# Fitting a minibinder to maltose O-acetyltransferase

We began with a 71-residue minibinder whose three helices lay against a largely hydrophobic, helical patch near the N-terminus of its target, maltose O-acetyltransferase from Methanomicrobia.

Target: MNWDWKKKILKPLAKMMPLSKLRVALFRLSGYSIGKDVFISEDLIISDNLHDMNVFIGDRASIGPRVTLVTSSGPNMSKIEPHVKVVNGGKIRIENDAWIGAGAIILPNVTIGEGAVVGAGAVVIKDVPPYTVVAGVPAKEIKKLEWKK

Starting binder: GEEEMFRGILKWFAEQSKGMVRDKDSRREFIEFLKEVIEEIENDEDLDEEAKEMLKRFFREMIKLVEELDQ

Predicted starting complex, target first:
């Protein structure tokens, strides 16, 4: 399968599909590792380089609308480029049963632990432990879930 | 509902694709890519049969639109 067309064709289509199962299937065909029974709401954005396959979503994860996963980030043509930290090929891992709230932004090299919850609109800049609720900008722990007791 | 939305997405996609498939060889290669996508959808273990048919129909219609560029 043509890898350039996977990202250029299937990824934009995945974002636009009307049903979660269709979005998940097309994101998986775009080259991302996506488990079973995943729910992906509308307008998921994966901001990465054309050949990156650096997003991993575990089973039963739930991703709210307008979530942005950023694996690569840099100021491209700006003269500030040599003066700032650029991330290429960063990894994002969303473990089983995690719940990502609407409008959250996940930065490169972040793992969202099993059963973790990311509050709506949060900006997550570092790993979230399993069964932990984070919120805010930048995201900070607000509680732990009692479910695993 | 979903039929109208699919038709709208299909029309948008056809317009975006014209620059990518300008010559006969690239159109042929793109059609083969779409056929491979249909095969992958058929083999997806997470999709139910109704969802498979919706996506396969969508990509078959894409193939038709690209073929029409050849006249």
């Amino acid at each position: 399968m043509n890898w350039d067309w996977k990202k250029k064709i299937l990824k934009p289509l995945a974002k636009m599909m009307p049903l979660s199962k269709l979005r998940v299937a097309l994101f998986r065909l775009s080259g991302y590792s996506i488990g079973k029974d995943v729910f992906i709401s509308e307008d998921l954005i994966i901001s990465d380089n054309l050949h990156d396959m650096n997003v991993f979503i575990g089973d039963r994860a739930s991703i709210g609308p307008r979530v942005t996963l950023v694996t690569s980030s840099g100021p491209n043509m700006s003269k500030i480029e040599p003066h700032v930290k650029v991330v290429n090929g960063g990894k994002i891992r969303i473990e089983n049963d995690a719940w990502i709230g609407a409008g959250a932004i996940i930065l490169p090299n972040v793992t969202i632990g099993e059963g973790a919850v990311v509050g709506a609109g949060a900006v997550v800049i570092k790993d979230v432990p399993p069964y932990t609720v984070v919120a805010g900008v930048p995201a900070k722990e607000i509680k732990k879930l009692e479910w695993k007791k | 509902g979903e039929e109208e939305m699919f038709r709208g997405i299909l029309k948008w996609f056809a317009e975006q694709s014209k620059g990518m498939v300008r010559d006969k060889d690239s159109r042929r290669e793109f059609i083969e890519f779409l056929k491979e996508v249909i095969e992958e959808i058929e083999n997806d273990e997470d999709l139910d049969e109704e969802a498979k048919e919706m996506l396969k129909r969508f990509f078959r219609e894409m193939i038709k639109l690209v073929e029409e560029l050849d006249q």

Helix 1 covered target M16 and P18, helix 2 brought F30 and F33 onto target W5, and helix 3 set F58 and F59 against target L13. In the loop before helix 3, D44 and D46 formed salt bridges with target R28.

All the structures and binding changes came from computation, not measurement. Each mutant was built on the best design so far, the baseline, and compared with it. I'll flag target residues as such; the rest are the binder's.

## 1. E29Q/M54S/F59W

What E29Q/M54S/F59W did, basically, was sharply reduce predicted binding. No reliable pose emerged, so we could only infer why: serine may have been too small and polar for target L19, or tryptophan too bulky among target L10, L13 and L26.

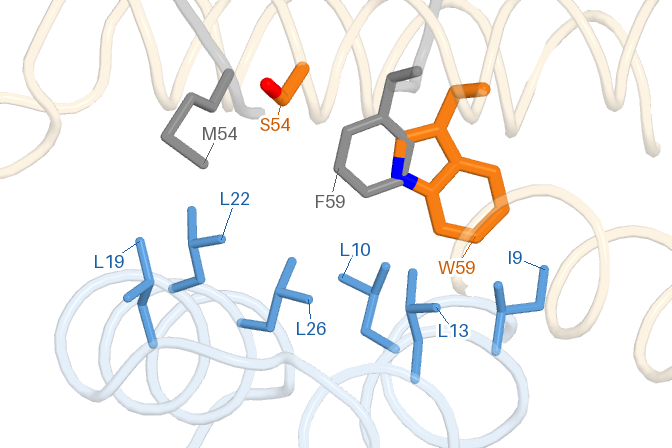
F59W and M54S near target L10, L13, L19 and L26, with old side chains gray, new ones orange and target residues blue. Here and below, any dashes link polar atoms that lie close in one sampled model; the text counts only contacts that most of the models share.

## 2. I9V/F13H/L47F/L55F

Relative to the baseline, I9V/F13H/L47F/L55F made the predicted interaction much weaker. The binder's placement became uncertain. L47 had rested on target K21 and A25, and L55 on target L22, perhaps leaving little room for rings.

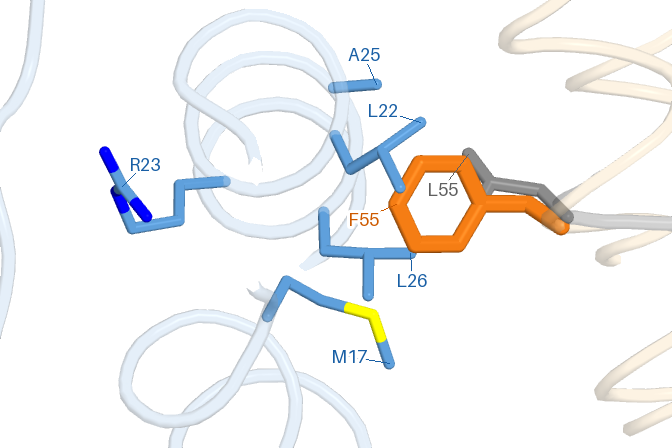
L55F, overlaid on the earlier pose, near target L22 and L26.

## 3. F30M/E36L/E40I/D48T

The predicted affinity of F30M/E36L/E40I/D48T trailed the baseline's by a wide margin. Without a trustworthy structure, one suspect was the loss of F30's ring, which had covered target W5 and I9.

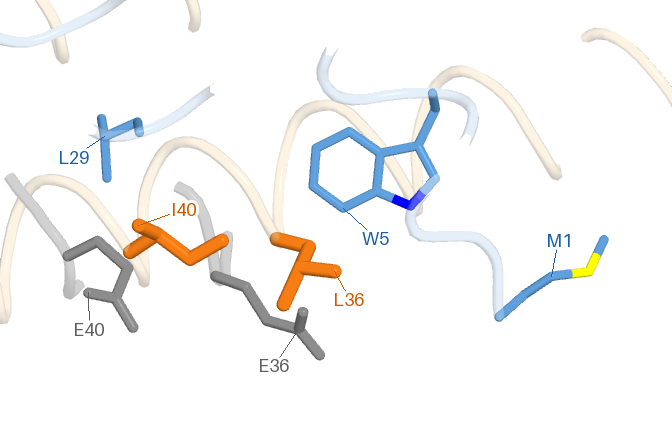
E40I and E36L with target M1, W5 and L29.

## 4. F13Q/E36H/D46L

F13Q/E36H/D46L basically lowered predicted binding. Q13 reached target L13, and H36 stayed on target M1. L46 lay against target R28 and K36, giving up the salt bridge and a backbone hydrogen bond to target K21. These mixed exchanges singled out no culprit.

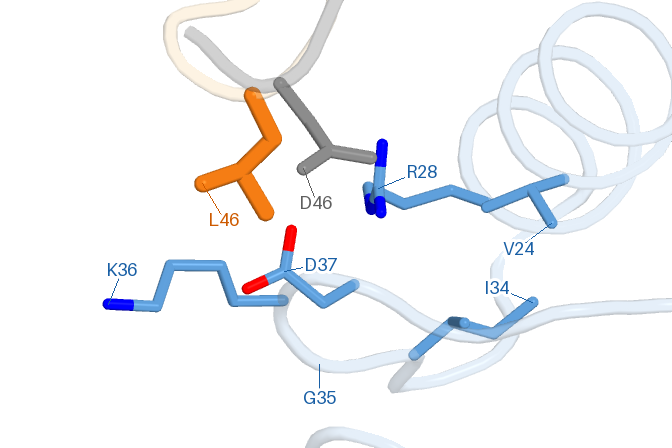
D46L beside target R28, K36 and D37.

## 5. E2S/F13Q/L47N

Against the baseline, E2S/F13Q/L47N left the modelled interaction far weaker. N47 hydrogen-bonded to target R28, but D44 and D46 both lost their salt bridges to that arginine, probably a poor trade.

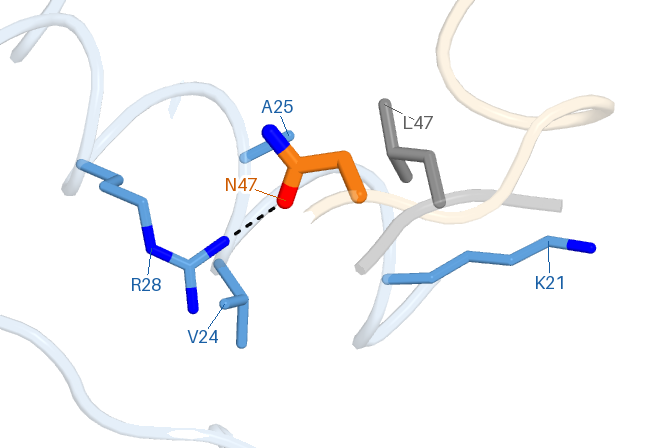
L47N among target K21, A25 and R28.

## 6. E2L/M54R/F58L

With E2L/M54R/F58L, computed affinity fell far below the baseline's. R54 let go of target L19, while L58 left target L13 and only grazed target M17. A charged side chain and a smaller one apparently covered this greasy surface poorly.

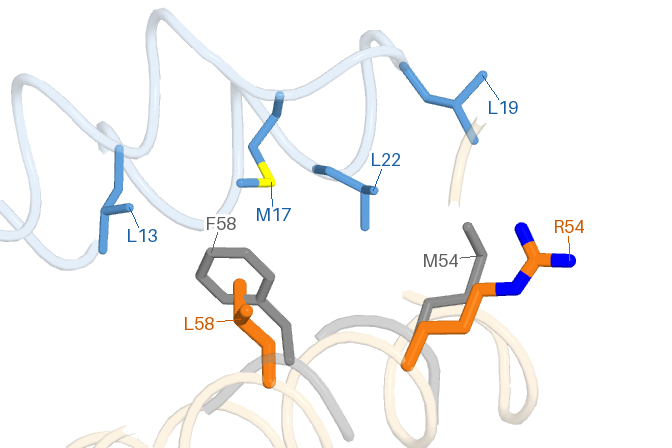
F58L and M54R facing target L13, M17 and L19.

## 7. F30L/L47F/M54A

What F30L/L47F/M54A did was cut predicted binding steeply. No dependable arrangement was found. Trimming F30 and M54 may have uncovered target W5 and L19, although the larger F47 could also have interfered.

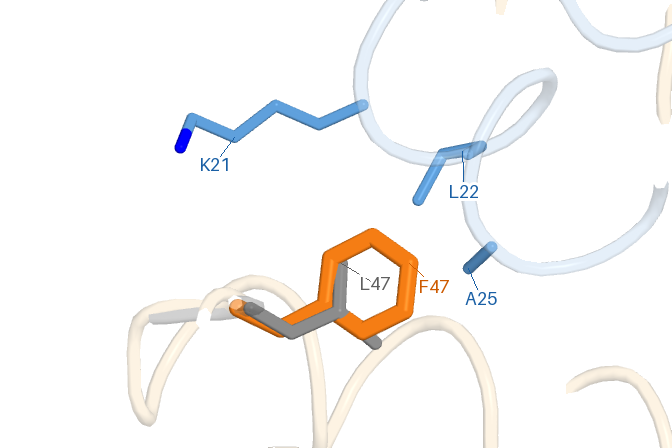
L47F, superimposed on the earlier pose, near target K21, L22 and A25.

## 8. F13Q/E36H/K56L/L69I

Compared with the baseline, F13Q/E36H/K56L/L69I greatly weakened the predicted interaction. H36 added packing with target W3, but D46 lost its salt bridge to target R28. Q13 also put a polar amide against target I9 and L13, possibly costly beside groups that cannot hydrogen-bond.

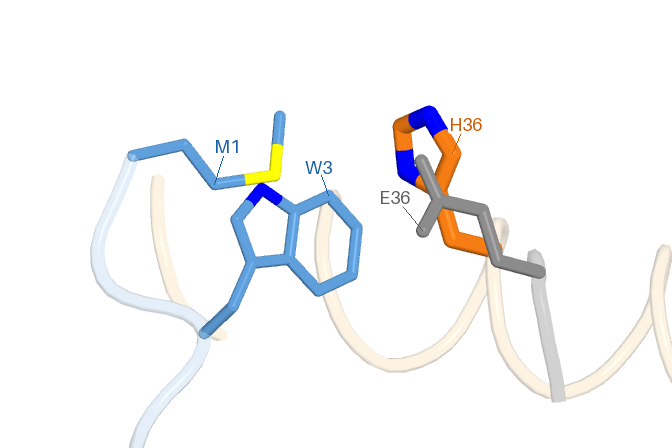
E36H next to target M1 and W3.

## 9. S26M/F33I/E40F/A51V

The affinity expected from S26M/F33I/E40F/A51V lagged far behind the baseline's. The binder shifted: I33 kept target K6 and L10 but lost target M1 and W5, and F40 landed on target K21 and A25. F33's broad ring may have held helix 2 in register.

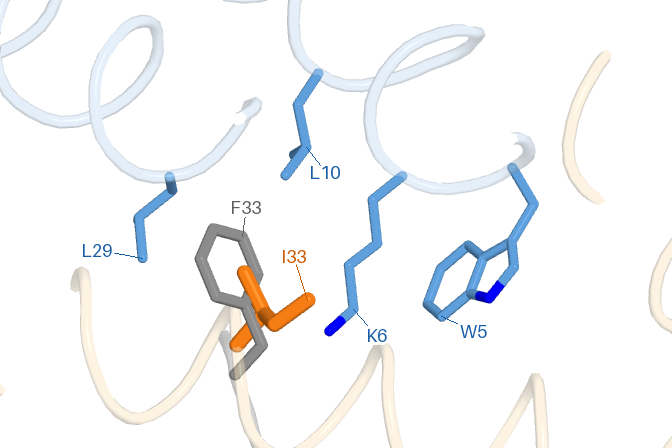
F33I near target W5, K6 and L10, with the old binder laid onto the new pose.

## 10. F6I/I41T/D46L/L47I

What F6I/I41T/D46L/L47I did, basically, was boost predicted binding, and this mutant became the baseline. Leucine at 46 removed a negative charge near target D37 and leaned on target R28 and K36, whose long side chains offer hydrocarbon surface. I6 kept target P18, and I47 kept target A25. New salt bridges joined E40 to target K6 and E50 to target K21. Remember, though, that mutant 4 also carried D46L, so its companions evidently mattered.

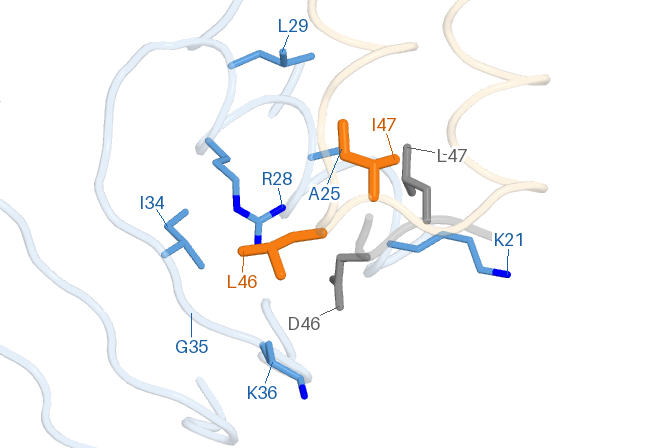
D46L and L47I with target A25, R28 and K36.

## 11. E2L/F30K/V37F/L46I

Relative to this new baseline, E2L/F30K/V37F/L46I made the computed interaction much weaker. I46 retained leucine's partners, but K30 lost target W5 and I9. Although F37 reached both, it seemingly could not make up for putting a charge where a ring had been.

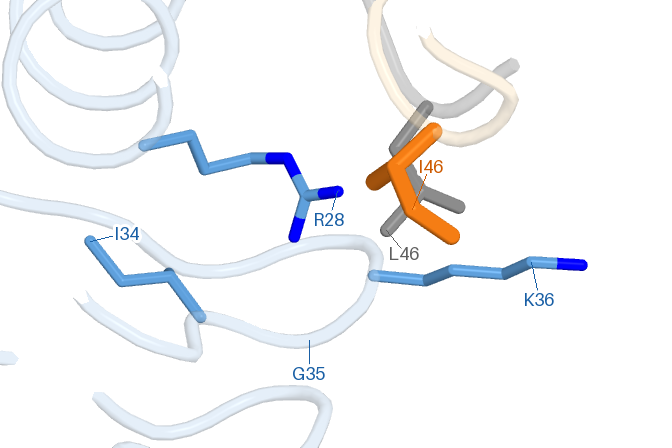
L46I alongside target R28 and K36.

## 12. V21F/E36H/L65Q

The predicted affinity of V21F/E36H/L65Q exceeded the baseline's, so these mutations were carried forward. Where glutamate had only brushed target M1, H36 settled against target M1 and W3, plausibly because a ring suits those neighbours. Neither F21 nor Q65 made steady contact. Still, E36H had appeared in mutants 4 and 8, so it could not take sole credit.

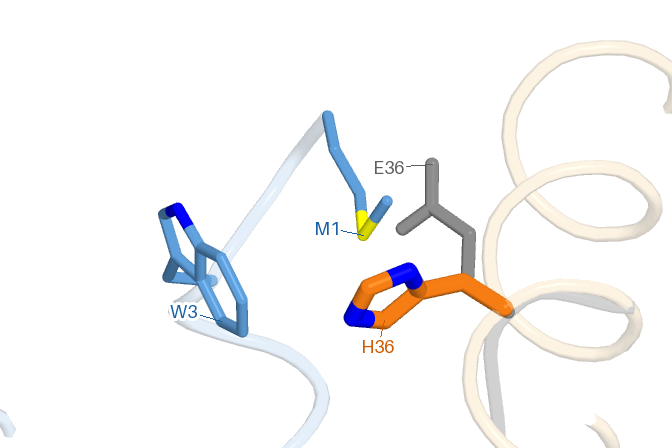
E36H with target M1 and W3.

## 13. E40W/L46V/F59M

In essence, E40W/L46V/F59M reduced modelled binding. W40 traded the salt bridge with target K6 for packing, and M59 lost target L10 and L26. Since V46 still met target R28 and K36, the other mutations seemed likelier causes.

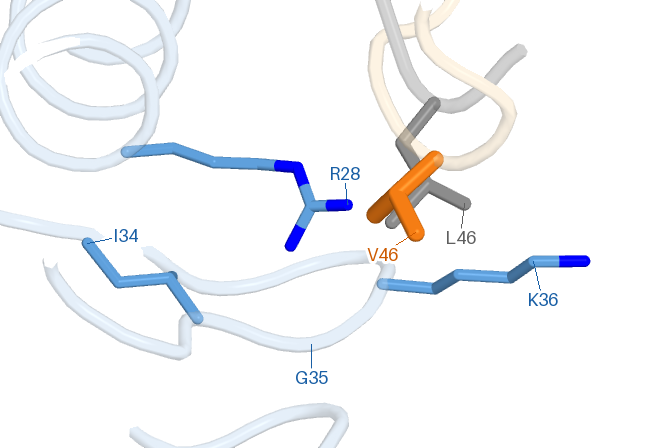
L46V near target R28, G35 and K36.

## 14. E2D/E49P/V66L

Next to the baseline, E2D/E49P/V66L made the predicted interaction stronger, giving us a new baseline. The shorter D2 kept target L19 but left target P18; P49 and L66 had no steady target partners. Elsewhere, I6 gained target L22, F13 target I9, and F21 target W5. The mutated residues' own contacts did not explain the gain, which may have been indirect.

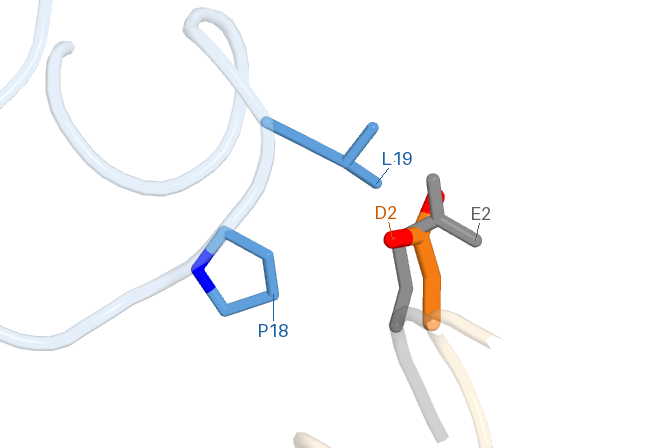
E2D beside target P18 and L19.

## 15. F30S/E32D/D44G/L46F

The computed affinity of F30S/E32D/D44G/L46F fell far short of the baseline's. S30 lost target W5 and I9, and G44 could form no salt bridge with target R28. F46 made a backbone hydrogen bond to that arginine, apparently too little compensation.

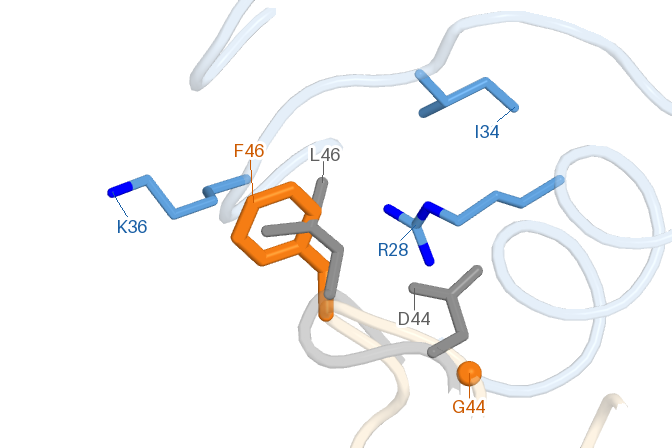
L46F and D44G around target R28, I34 and K36.

## 16. M5L/F30V/E40Q/T41W

What M5L/F30V/E40Q/T41W did was lower predicted binding drastically. The binder could not be placed reliably. Valine may have been too short for target W5 and I9, and glutamine lacked the charge that had paired with target K6.

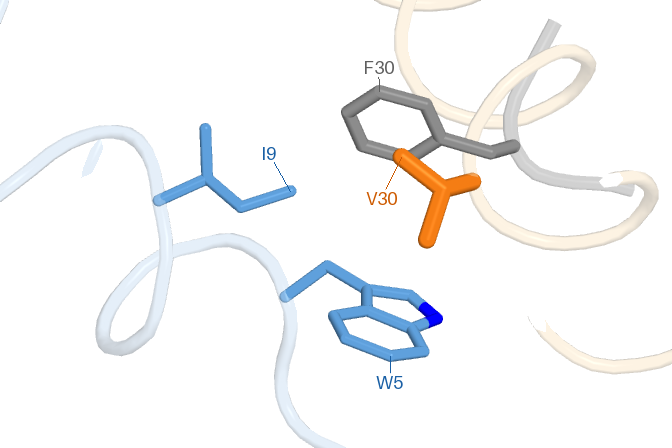
F30V opposite target W5 and I9.

## What this target wants

The best design was mutant 14, predicted to bind far better than the start. It carried E2D/F6I/V21F/E36H/I41T/D46L/L47I/E49P/L65Q/V66L.

Final binder: GDEEMIRGILKWFAEQSKGMFRDKDSRREFIEFLKHVIEETENDELIDPEAKEMLKRFFREMIKQLEELDQ

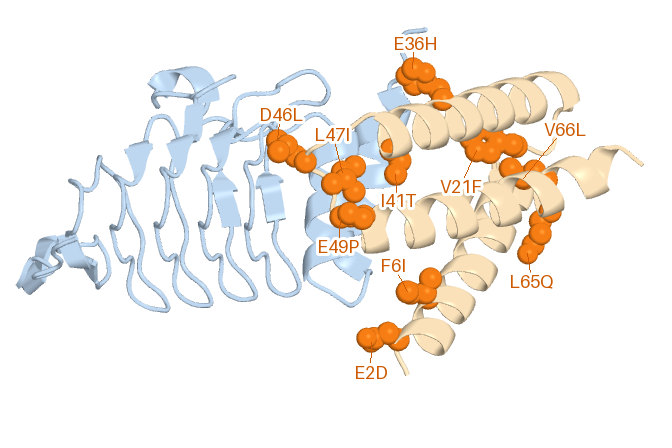
The final complex, with the target pale blue, the binder pale orange and side chains that differ from the start as orange spheres.

So what should we take home? Mutations always came in groups, so lessons about single positions remain inferences.

The predictions favored an aromatic centre: F30 on target W5 and I9, F33 between target W3 and L10, and F58 and F59 around target L13. Beside it they favored aliphatic side chains, with M5, I6 and I9 along the target's M16 to P18 stretch, and M54 and L55 on target L22.

At the rim, the preferred combination had H36 against target W3, L46 along target R28 and K36, and I47 on target A25. Acids met the target's positive charges: E40 with target K6, D44 with target R28, and D48 and E50 with target K21.

Above all, the predictions argued against replacing F30 or M54, since every such mutant fared far worse. They also disfavored mutants that replaced the other central phenylalanines, removed the acid at 40 or 44, made position 13 polar, or put phenylalanine or asparagine at 47.